Client: Which surface of the target, a bacterial DOD-type homing endonuclease domain-containing protein, does the binder cover?

Consultant: A mostly helical face with adjoining loops, mixing hydrophobic, polar and charged side chains. Every structure and outcome here is computed, not measured.

Client: The target sequence is: MARWDCRCSRPAGRERKRKLCLLRFLNCDFENGFELGKINAQTPQEVDLKALAYVVGLALGDGNLSNPNGRATKLRITCDTRYPNLIRRIVNALETILPTNKVSILERPDNCLDVYCHSNRLESLLGWKAHGGSKYVQRVGVPDWIKRNRAYSKNCLRGLFETDGSIYRDRGYLMSMFVTIIPSLAQDVPEMISDLGFTAHTYHIQQVPPQQDRYNIRVSKKTAQFVQFVGITKD

The starting design, a 75-residue minibinder, is: DDDDEELSEEELEELMEELKELMKEAKKIAKRALRKFIRKLIAEGYSPEETAVAARQFVNYMEDAIDEVIFMFLQ

Here is the predicted structure of the unmutated complex.
Amino acid sequence: MARWDCRCSRPAGRERKRKLCLLRFLNCDFENGFELGKINAQTPQEVDLKALAYVVGLALGDGNLSNPNGRATKLRITCDTRYPNLIRRIVNALETILPTNKVSILERPDNCLDVYCHSNRLESLLGWKAHGGSKYVQRVGVPDWIKRNRAYSKNCLRGLFETDGSIYRDRGYLMSMFVTIIPSLAQDVPEMISDLGFTAHTYHIQQVPPQQDRYNIRVSKKTAQFVQFVGITKD
Amino acid sequence: DDDDEELSEEELEELMEELKELMKEAKKIAKRALRKFIRKLIAEGYSPEETAVAARQFVNYMEDAIDEVIFMFLQ
């Protein structure tokens, strides 16, 4: 935001004055930018990349790619029926990135359901194969196009934390934890958190073979702000 | 250093309330700007289909600006 300037002066109430300066900037920026916005908006995007980044995060967490019957590739995201608003967001995100494909729900036992869809574009959109083993075997990580952009990183982290993350209180402190066995993901997630201006601590938990090592990534500062900014919501 | 920006429980609660208020007010500003943008497109003769595409892209522009504002607020 190189085009804004805040002249807040007093330490007490500094954050309130910064907030007011930032809101004034947004109001002017949006209205002064209508003509530039029309020019930018006349350049259609082929795929909604924020929605795609969110789906990549969901799929890296609880997603499965398969190629049943050797036809179209199938993405399946396993969901907990306790979180109906999250399920609706997942359906909407899939419909957004694949607007001509049917998104379906299959109810399962034990308070689970699958949200699924088919498309031969799924491997290229998500960045791994429907064959050649699990995400662990394929050493799947976050695609570079996501990591190079803070908005895409934010949306991808939302998907990762809404599937493989835990938000809980420990002795009154809000905790935000992400757990993975995939070393490339264990590197990517803290890097993305850091690029958003937050801090994470990685705990490498060594295991005796054949068990896989685990990586616990805990946001170590400003945890409540991280959860709020990324928008992590299980509801 | 691992905990050089640790906040007290009271300080954290205050910051979270200010962040929530910032996000709420930013959304209000964006909503007003979107309505103005759509009205200008209609007045300039854009079709409903063209207007819908432009509106979605303008929302993306505004979301990026809001994210940067929130990022700056959290620094």
């Amino acid at each position: 935001m190189a085009r804004w300037d805040c002249r807040c002066s007093r330490p007490a109430g500094r954050e309130r004055k910064r907030k007011l300066c930032l809101l004034r900037f947004l109001n002017c920026d949006f209205e002064n930018g209508f003509e530039l916005g029309k020019i930018n908006a006349q350049t259609p995007q082929e795929v909604d990349l924020k929605a795609l980044a969110y789906v990549v995060g969901l799929a890296l967490g609880d997603g499965n790619l398969s190629n049943p019957n050797g036809r179209a590739t199938k993405l399946r995201i396993t969901c907990d029926t306790r979180y109906p608003n999250l399920i609706r967001r997942i359906v909407n995100a899939l419909e957004t990135i694949l607007p001509t494909n049917k998104v379906s729900i299959l109810e399962r036992p034990d308070n689970c359901l699958d949200v699924y869809c088919h498309s031969n574009r799924l491997e290229s959109l998500l960045g791994w194969k429907a064959h050649g083993g699990s995400k662990y075997v394929q050493r799947v990580g976050v695609p570079d196009w996501i990591k190079r952009n803070r908005a895409y990183s934010k949306n991808c982290l939302r998907g990762l934390f809404e599937t493989d993350g835990s938000i809980y209180r420990d002795r009154g402190y809000l905790m935000s934890m992400f757990v993975t066995i995939i070393p490339s993901l264990a590197q990517d997630v803290p890097e993305m958190i850091s690029d958003l201006g937050f801090t994470a601590h990685t705990y490498h938990i060594q295991q005796v073979p054949p068990q896989q090592d685990r990586y616990n990534i805990r946001v170590s500062k400003k945890t409540a702000q991280f959860v709020q900014f990324v928008g992590i919501t299980k509801d | 250093d691992d905990d050089d920006e640790e906040l007290s429980e009271e300080e954290l609660e205050e910051l979270m309330e200010e962040l929530k208020e910032l996000m709420k007010e930013a959304k209000k500003i964006a909503k007003r700007a979107l309505r103005k943008f759509i009205r200008k497109l209609i007045a300039e003769g854009y079709s409903p289909e063209e207007t819908a595409v432009a509106a979605r892209q303008f929302v993306n522009y505004m979301e990026d600006a809001i994210d940067e504002v929130i990022f700056m607020f959290l620094q």

Is predicted binding preserved in the Y61D/L74K variant?

Consultant: No, it's reduced. Both replacements put charges in place of bulky, largely hydrophobic side chains on the binder's second helix. Neither this variant nor the start docks reliably, so contacts can't explain the loss.

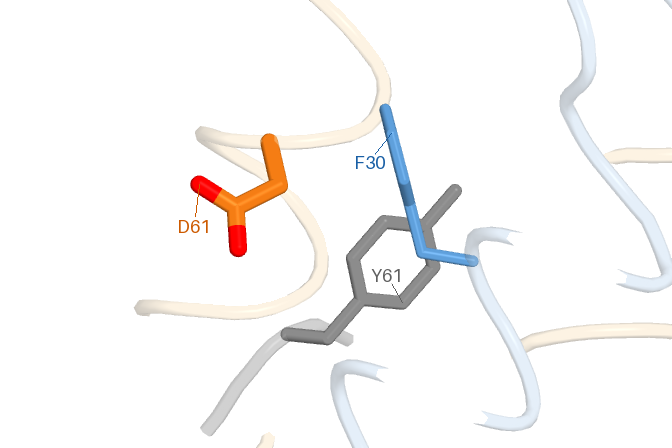
Y61D near target Phe30, with the old side chain gray, the new one orange and target residues blue, as in all close-ups. Here and below, any dashes link polar atoms that lie close in one sampled model; some don't hold up in repeat predictions, and the text doesn't count them.

Client: Relative to the running best, still the start, is A26P/D64E a tighter or a looser binder?

Consultant: Looser, in the prediction. Proline may disrupt the binder's first helix, while Glu64 lengthens an acid on the second. Without a dependable pose, the cause stays uncertain.

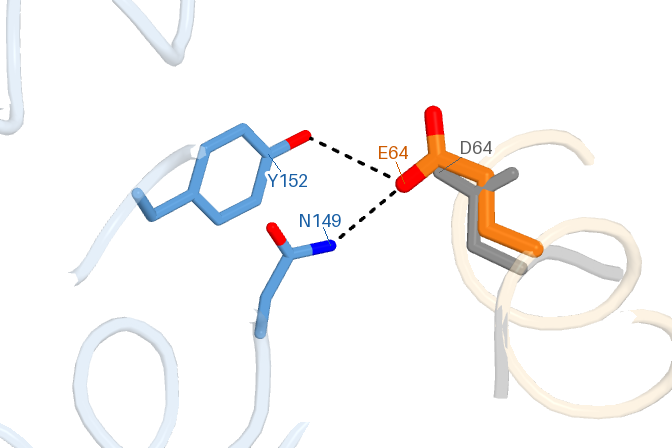
D64E near target Asn149 and Tyr152.

Client: Does E25F/Q57D make this a better binder?

Consultant: No, a worse one is predicted. The first helix trades an acid for an aromatic ring and the second gains an acid, but docking remains too uncertain to interpret.

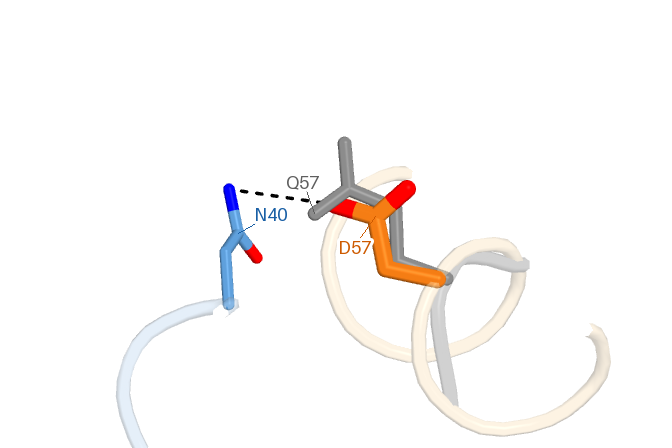
Q57D near target Asn40.

Client: Does binding hold up with E25R/F71N?

Consultant: No, it's expected to fall. This reverses a charge on the first helix and removes a ring from the second. Again there are no trustworthy contacts to compare, and the start remains the running best.

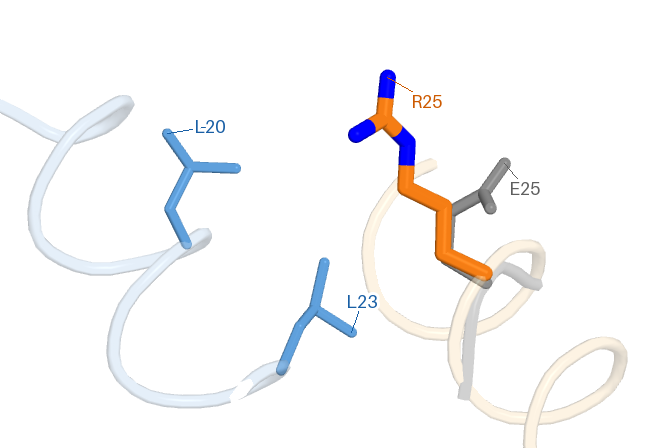
E25R near target Leu20 and Leu23.

Client: Is D1G/M62A tighter or looser?

Consultant: Much tighter, as modelled, and it becomes the running best. A well-defined pose appears, with the binder's Ala62, on the second helix, against target Phe30. Gly1 makes no lasting contact. A small side chain plausibly lets the helix settle against that ring, though the two replacements aren't separated.

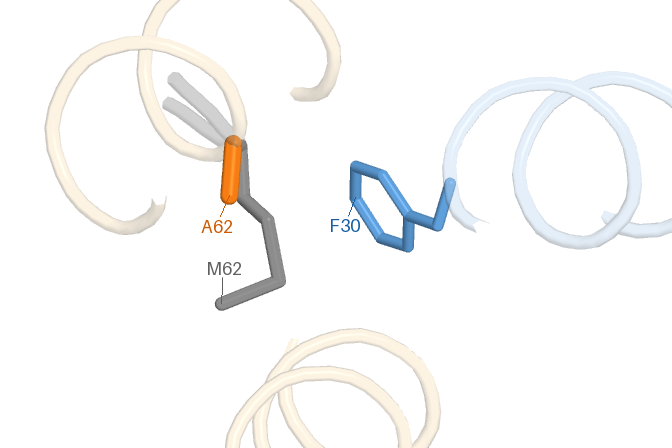
M62A beside target Phe30.

Client: Does A30M/F71A improve the binder?

Consultant: No, it's predicted to be far worse, with no reliable pose. In the running best, binder Ala30 meets target Phe30, and binder Phe71 rests on target Phe198 and Phe229. Methionine may crowd the first site, while alanine would leave a gap at the second.

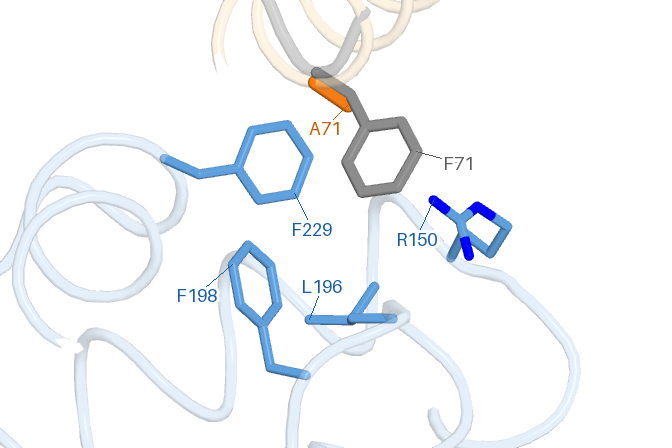
F71A overlaid on the earlier pose, with target Arg150, Leu196, Phe198 and Phe229.

Client: Is binding preserved with A54Q/A62M?

Consultant: No, computed binding drops sharply and the docking becomes uncertain. The binder's Ala54 lies against target Leu36, and its Ala62 against target Phe30. Both replacements add bulk to the second helix's contact face. That fits a need for small residues there, without showing which matters more.

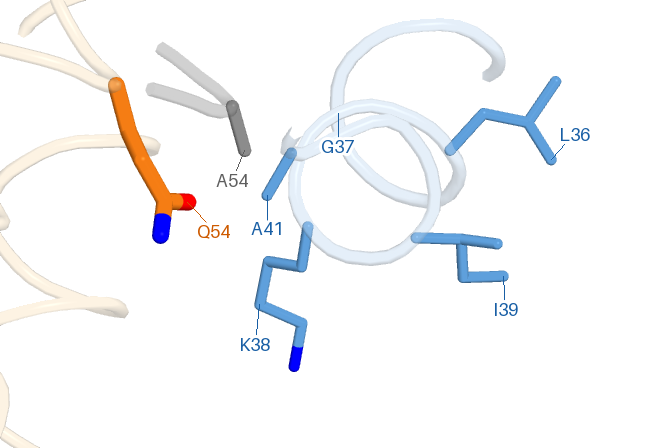
A54Q among target Leu36, Gly37, Lys38, Ile39 and Ala41.

Client: Tighter or looser with E6M/E50P?

Consultant: Far looser, by prediction, and no longer clearly placed. The binder's loop residue Glu6 hydrogen-bonds to target Thr223 and the Lys221 backbone, which methionine's side chain can't reproduce. Binder Glu50 only grazes target Ile39, but proline could alter the beginning of the second helix.

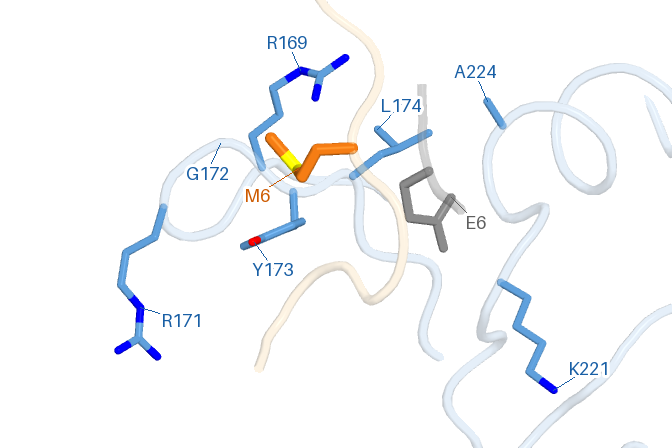
E6M overlaid on the earlier pose, with target residues including Tyr173, Lys221 and Ala224.

Client: Does Y61M/D64E make a better binder?

Consultant: No, a much worse one in the model, without a settled pose. Binder Tyr61 hydrogen-bonds to target Asp29 and lies across Phe30, Gly33 and Phe34; methionine has neither its hydroxyl nor its ring. Binder Asp64 forms a salt bridge with target Lys50, and glutamate keeps the charge but may misplace it.

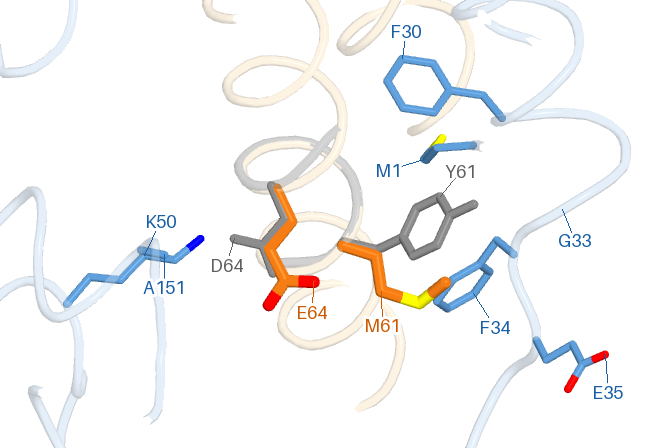
Y61M/D64E overlaid on the earlier pose, with target residues including Phe30, Phe34 and Lys50.

Client: Is binding maintained in Y46F/M72L?

Consultant: Maintained and improved, the prediction says, so both replacements carry forward. In the binder's connecting loop, Tyr46 touches target Ile39, whereas Phe46 meets Lys38 and Ala41. On the second helix, Leu72 keeps Met72's contact with target Leu22 and its backbone hydrogen bond to Arg18, but leaves Trp4.

The pose also shifts. Binder Ala33 gains target Phe34, and binder Phe37 gains target Gly37 and Lys38, while contacts with target Tyr173, Thr223 and Gln228 disappear. The benefit may come from this reseating as a whole.

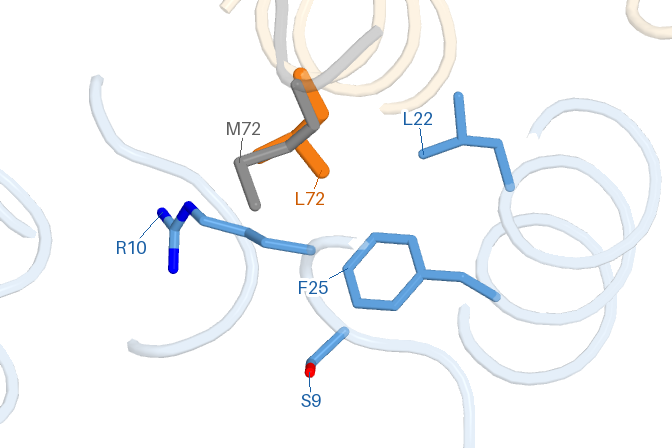
M72L, with the old binder overlaid on the new pose, near target Ser9, Arg10, Leu22 and Phe25.

Client: Against that running best, is A30V/Q57L tighter or looser?

Consultant: Much looser, as computed. Binder Gln57 hydrogen-bonds to target Asn40 and the Val47 backbone; leucine stays in that pocket but can't make those bonds. Binder Val30 merely brushes target Leu26, and both it and Ala62 are now off target Phe30. Lost polar pairing and crowding could each contribute.

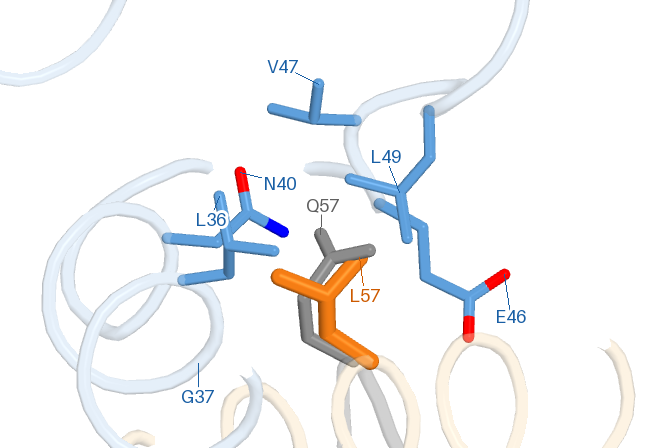
Q57L among target Leu36, Gly37, Asn40, Glu46, Val47 and Leu49.

Client: Is the binder better with D64N/E68K?

Consultant: No, predicted binding is far worse and the pose becomes unreliable. Binder Asp64 now hydrogen-bonds to target Tyr152 and, through its backbone, Asn149. Binder Glu68 bonds to the backbone of target Arg150. Neutralizing one acid and reversing the other probably suits this arginine-bearing patch poorly.

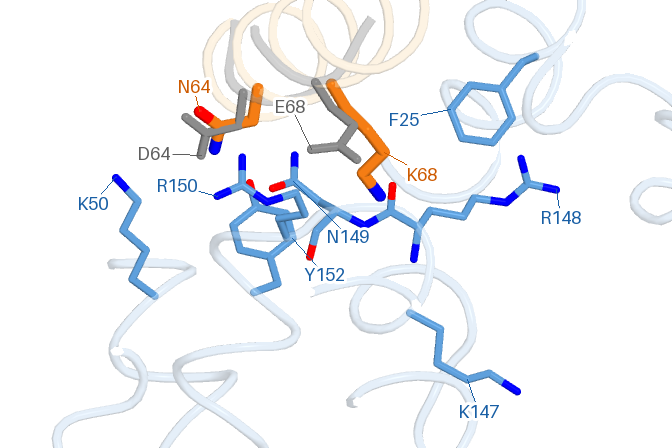
D64N/E68K overlaid on the earlier pose, with target residues including Asn149, Arg150 and Tyr152.

Client: Does N60S/F73I preserve binding?

Consultant: No, a large drop is predicted. Binder Asn60 hydrogen-bonds to target Glu46, while the shorter serine just skims Tyr152. Ile73 keeps Phe73's contact with target Leu22 and adds Lys19. Elsewhere, binder Glu68 loses its bond to target Arg150. Gains such as a salt bridge from binder Glu18 to target Lys19 apparently don't compensate.

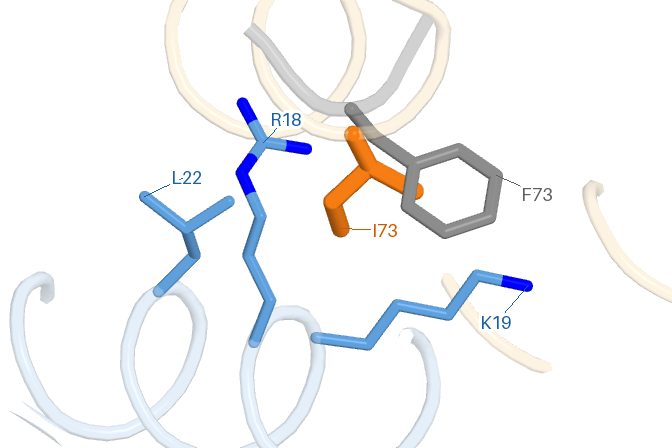
F73I beside target Arg18, Lys19 and Leu22.

Client: Does E44Q/D64K bind more tightly or more loosely?

Consultant: Far more loosely, in the model, with no dependable docking. Glu44, on the binder's first helix, forms a salt bridge with target Lys38 that neutral glutamine can't keep. Lys64 puts a long, positive side chain where aspartate bonds to target Tyr152. Either could be costly.

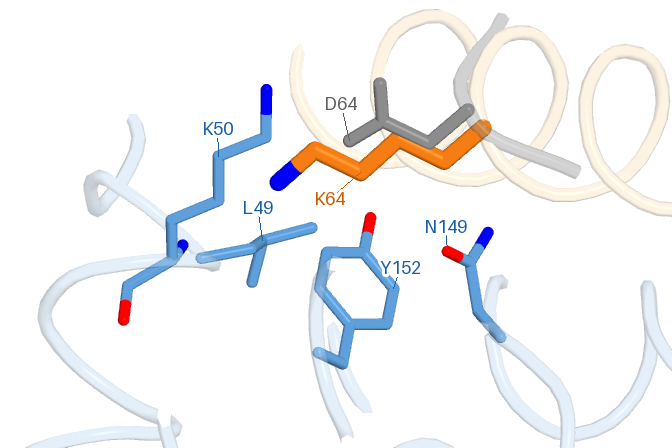
D64K overlaid on the earlier pose, with target Leu49, Lys50, Asn149 and Tyr152.

Client: Does R56K/F58I make this a better binder?

Consultant: Yes, it's predicted to, and it becomes the running best. Both sit on the second helix. Lys56 still touches target Glu46 but without Arg56's salt bridge. Ile58 keeps only Phe34 of Phe58's target partners, giving up Phe30 and Gly33.

Those losses don't explain a gain, but the first helix might. Binder Phe37 moves from target Gly37 and Lys38 onto Phe30 and Glu31, and binder Lys36 gains a salt bridge to Glu31, although binder Ala33 leaves target Phe34. The smaller isoleucine may make room for this rearrangement.

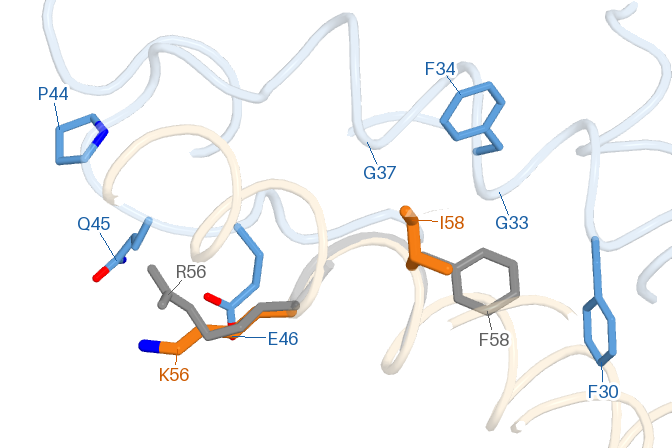
R56K/F58I with target residues including Phe30, Gly33, Phe34 and Glu46.

Client: Is binding preserved in L15E/F71K?

Consultant: No, it's expected to fall steeply, and the pose is unclear. Binder Phe71 now lies against target Arg150, where lysine would bring like charges together. Binder Leu15 has no consistent target contact, so any harm from glutamate there would probably be indirect.

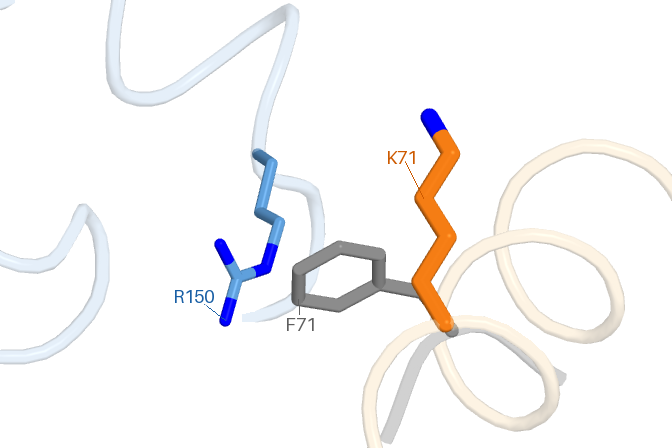
F71K beside target Arg150.

Client: Is A26L/Q75E tighter or looser than the running best?

Consultant: Much looser, by prediction, with uncertain docking. Binder Ala26 lightly touches target Leu23 and Leu26, and there may be no room for leucine. The terminal Gln75 has no stable partner, so contacts say little about adding a charge there.

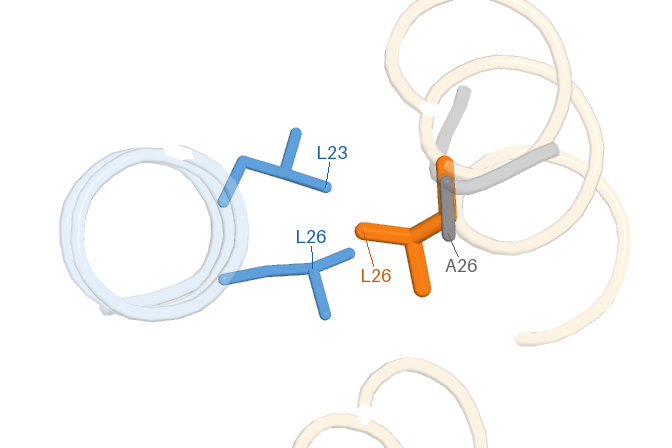
A26L overlaid on the earlier pose, with target Leu23 and Leu26.

Client: Does D64S/V69T give a better binder?

Consultant: No, a far worse one is computed, with no secure pose. Serine lacks binder Asp64's charge and may not reach target Tyr152. Threonine resembles binder Val69 in shape but brings a hydroxyl against hydrophobic target Phe25 and Leu26.

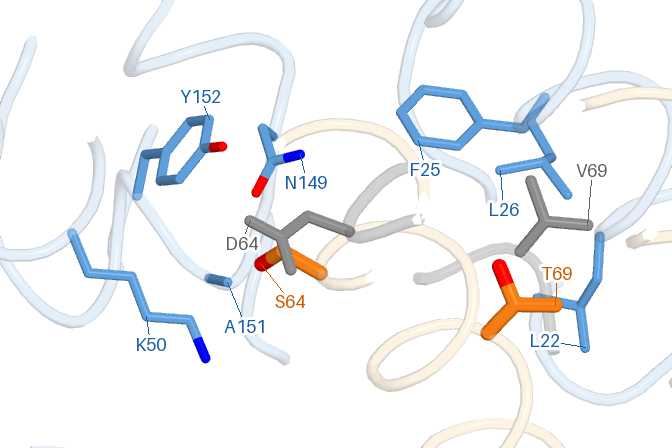
D64S/V69T with target residues including Phe25, Leu26, Asn149 and Tyr152.

Client: Which design is best overall?

Consultant: The one combining D1G/M62A, Y46F/M72L and R56K/F58I. It has a well-defined modelled interface and is predicted to bind far better than the start.

Its sequence is: GDDDEELSEEELEELMEELKELMKEAKKIAKRALRKFIRKLIAEGFSPEETAVAAKQIVNYAEDAIDEVIFLFLQ

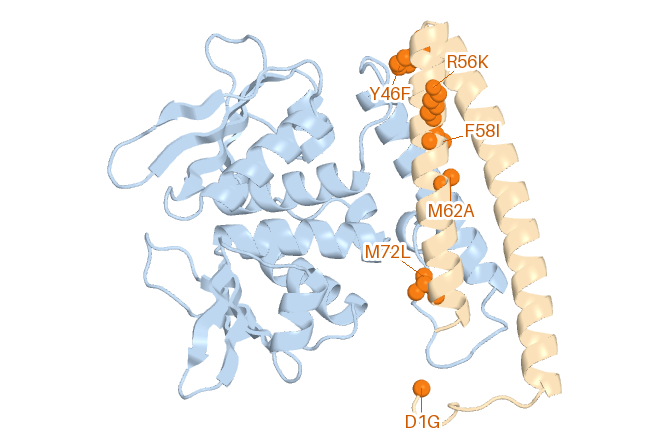
The final complex, with the target pale blue, the binder pale orange and side chains differing from the start as orange spheres.

Client: So what does this target want from a binder?

Consultant: The predictions favor a close hydrophobic fit along the target helix bearing Leu22, Leu26, Phe30 and Phe34. That means small binder residues at Ala26, Ala30, Ala54 and Ala62, with larger nonpolar ones at Phe37, Phe46, Ile58, Val69, Leu72 and Phe73. Binder Tyr61 supplies a broad ring contact and a hydrogen bond to target Asp29.

Around that core, they favor matched polar partners: binder Gln57 for target Asn40 and Val47, Asn60 for Glu46, Lys36 for Glu31, and Glu44 for Lys38. The target patch of Asn149, Arg150 and Tyr152 suits the binder's acidic Asp64 and Glu68 and aromatic Phe71.

Since every replacement comes paired, individual preferences are inferences. Still, the predictions argue against enlarging those alanines, removing hydrogen-bonding groups, putting polar groups on the hydrophobic face, or placing positive charges near target Arg150.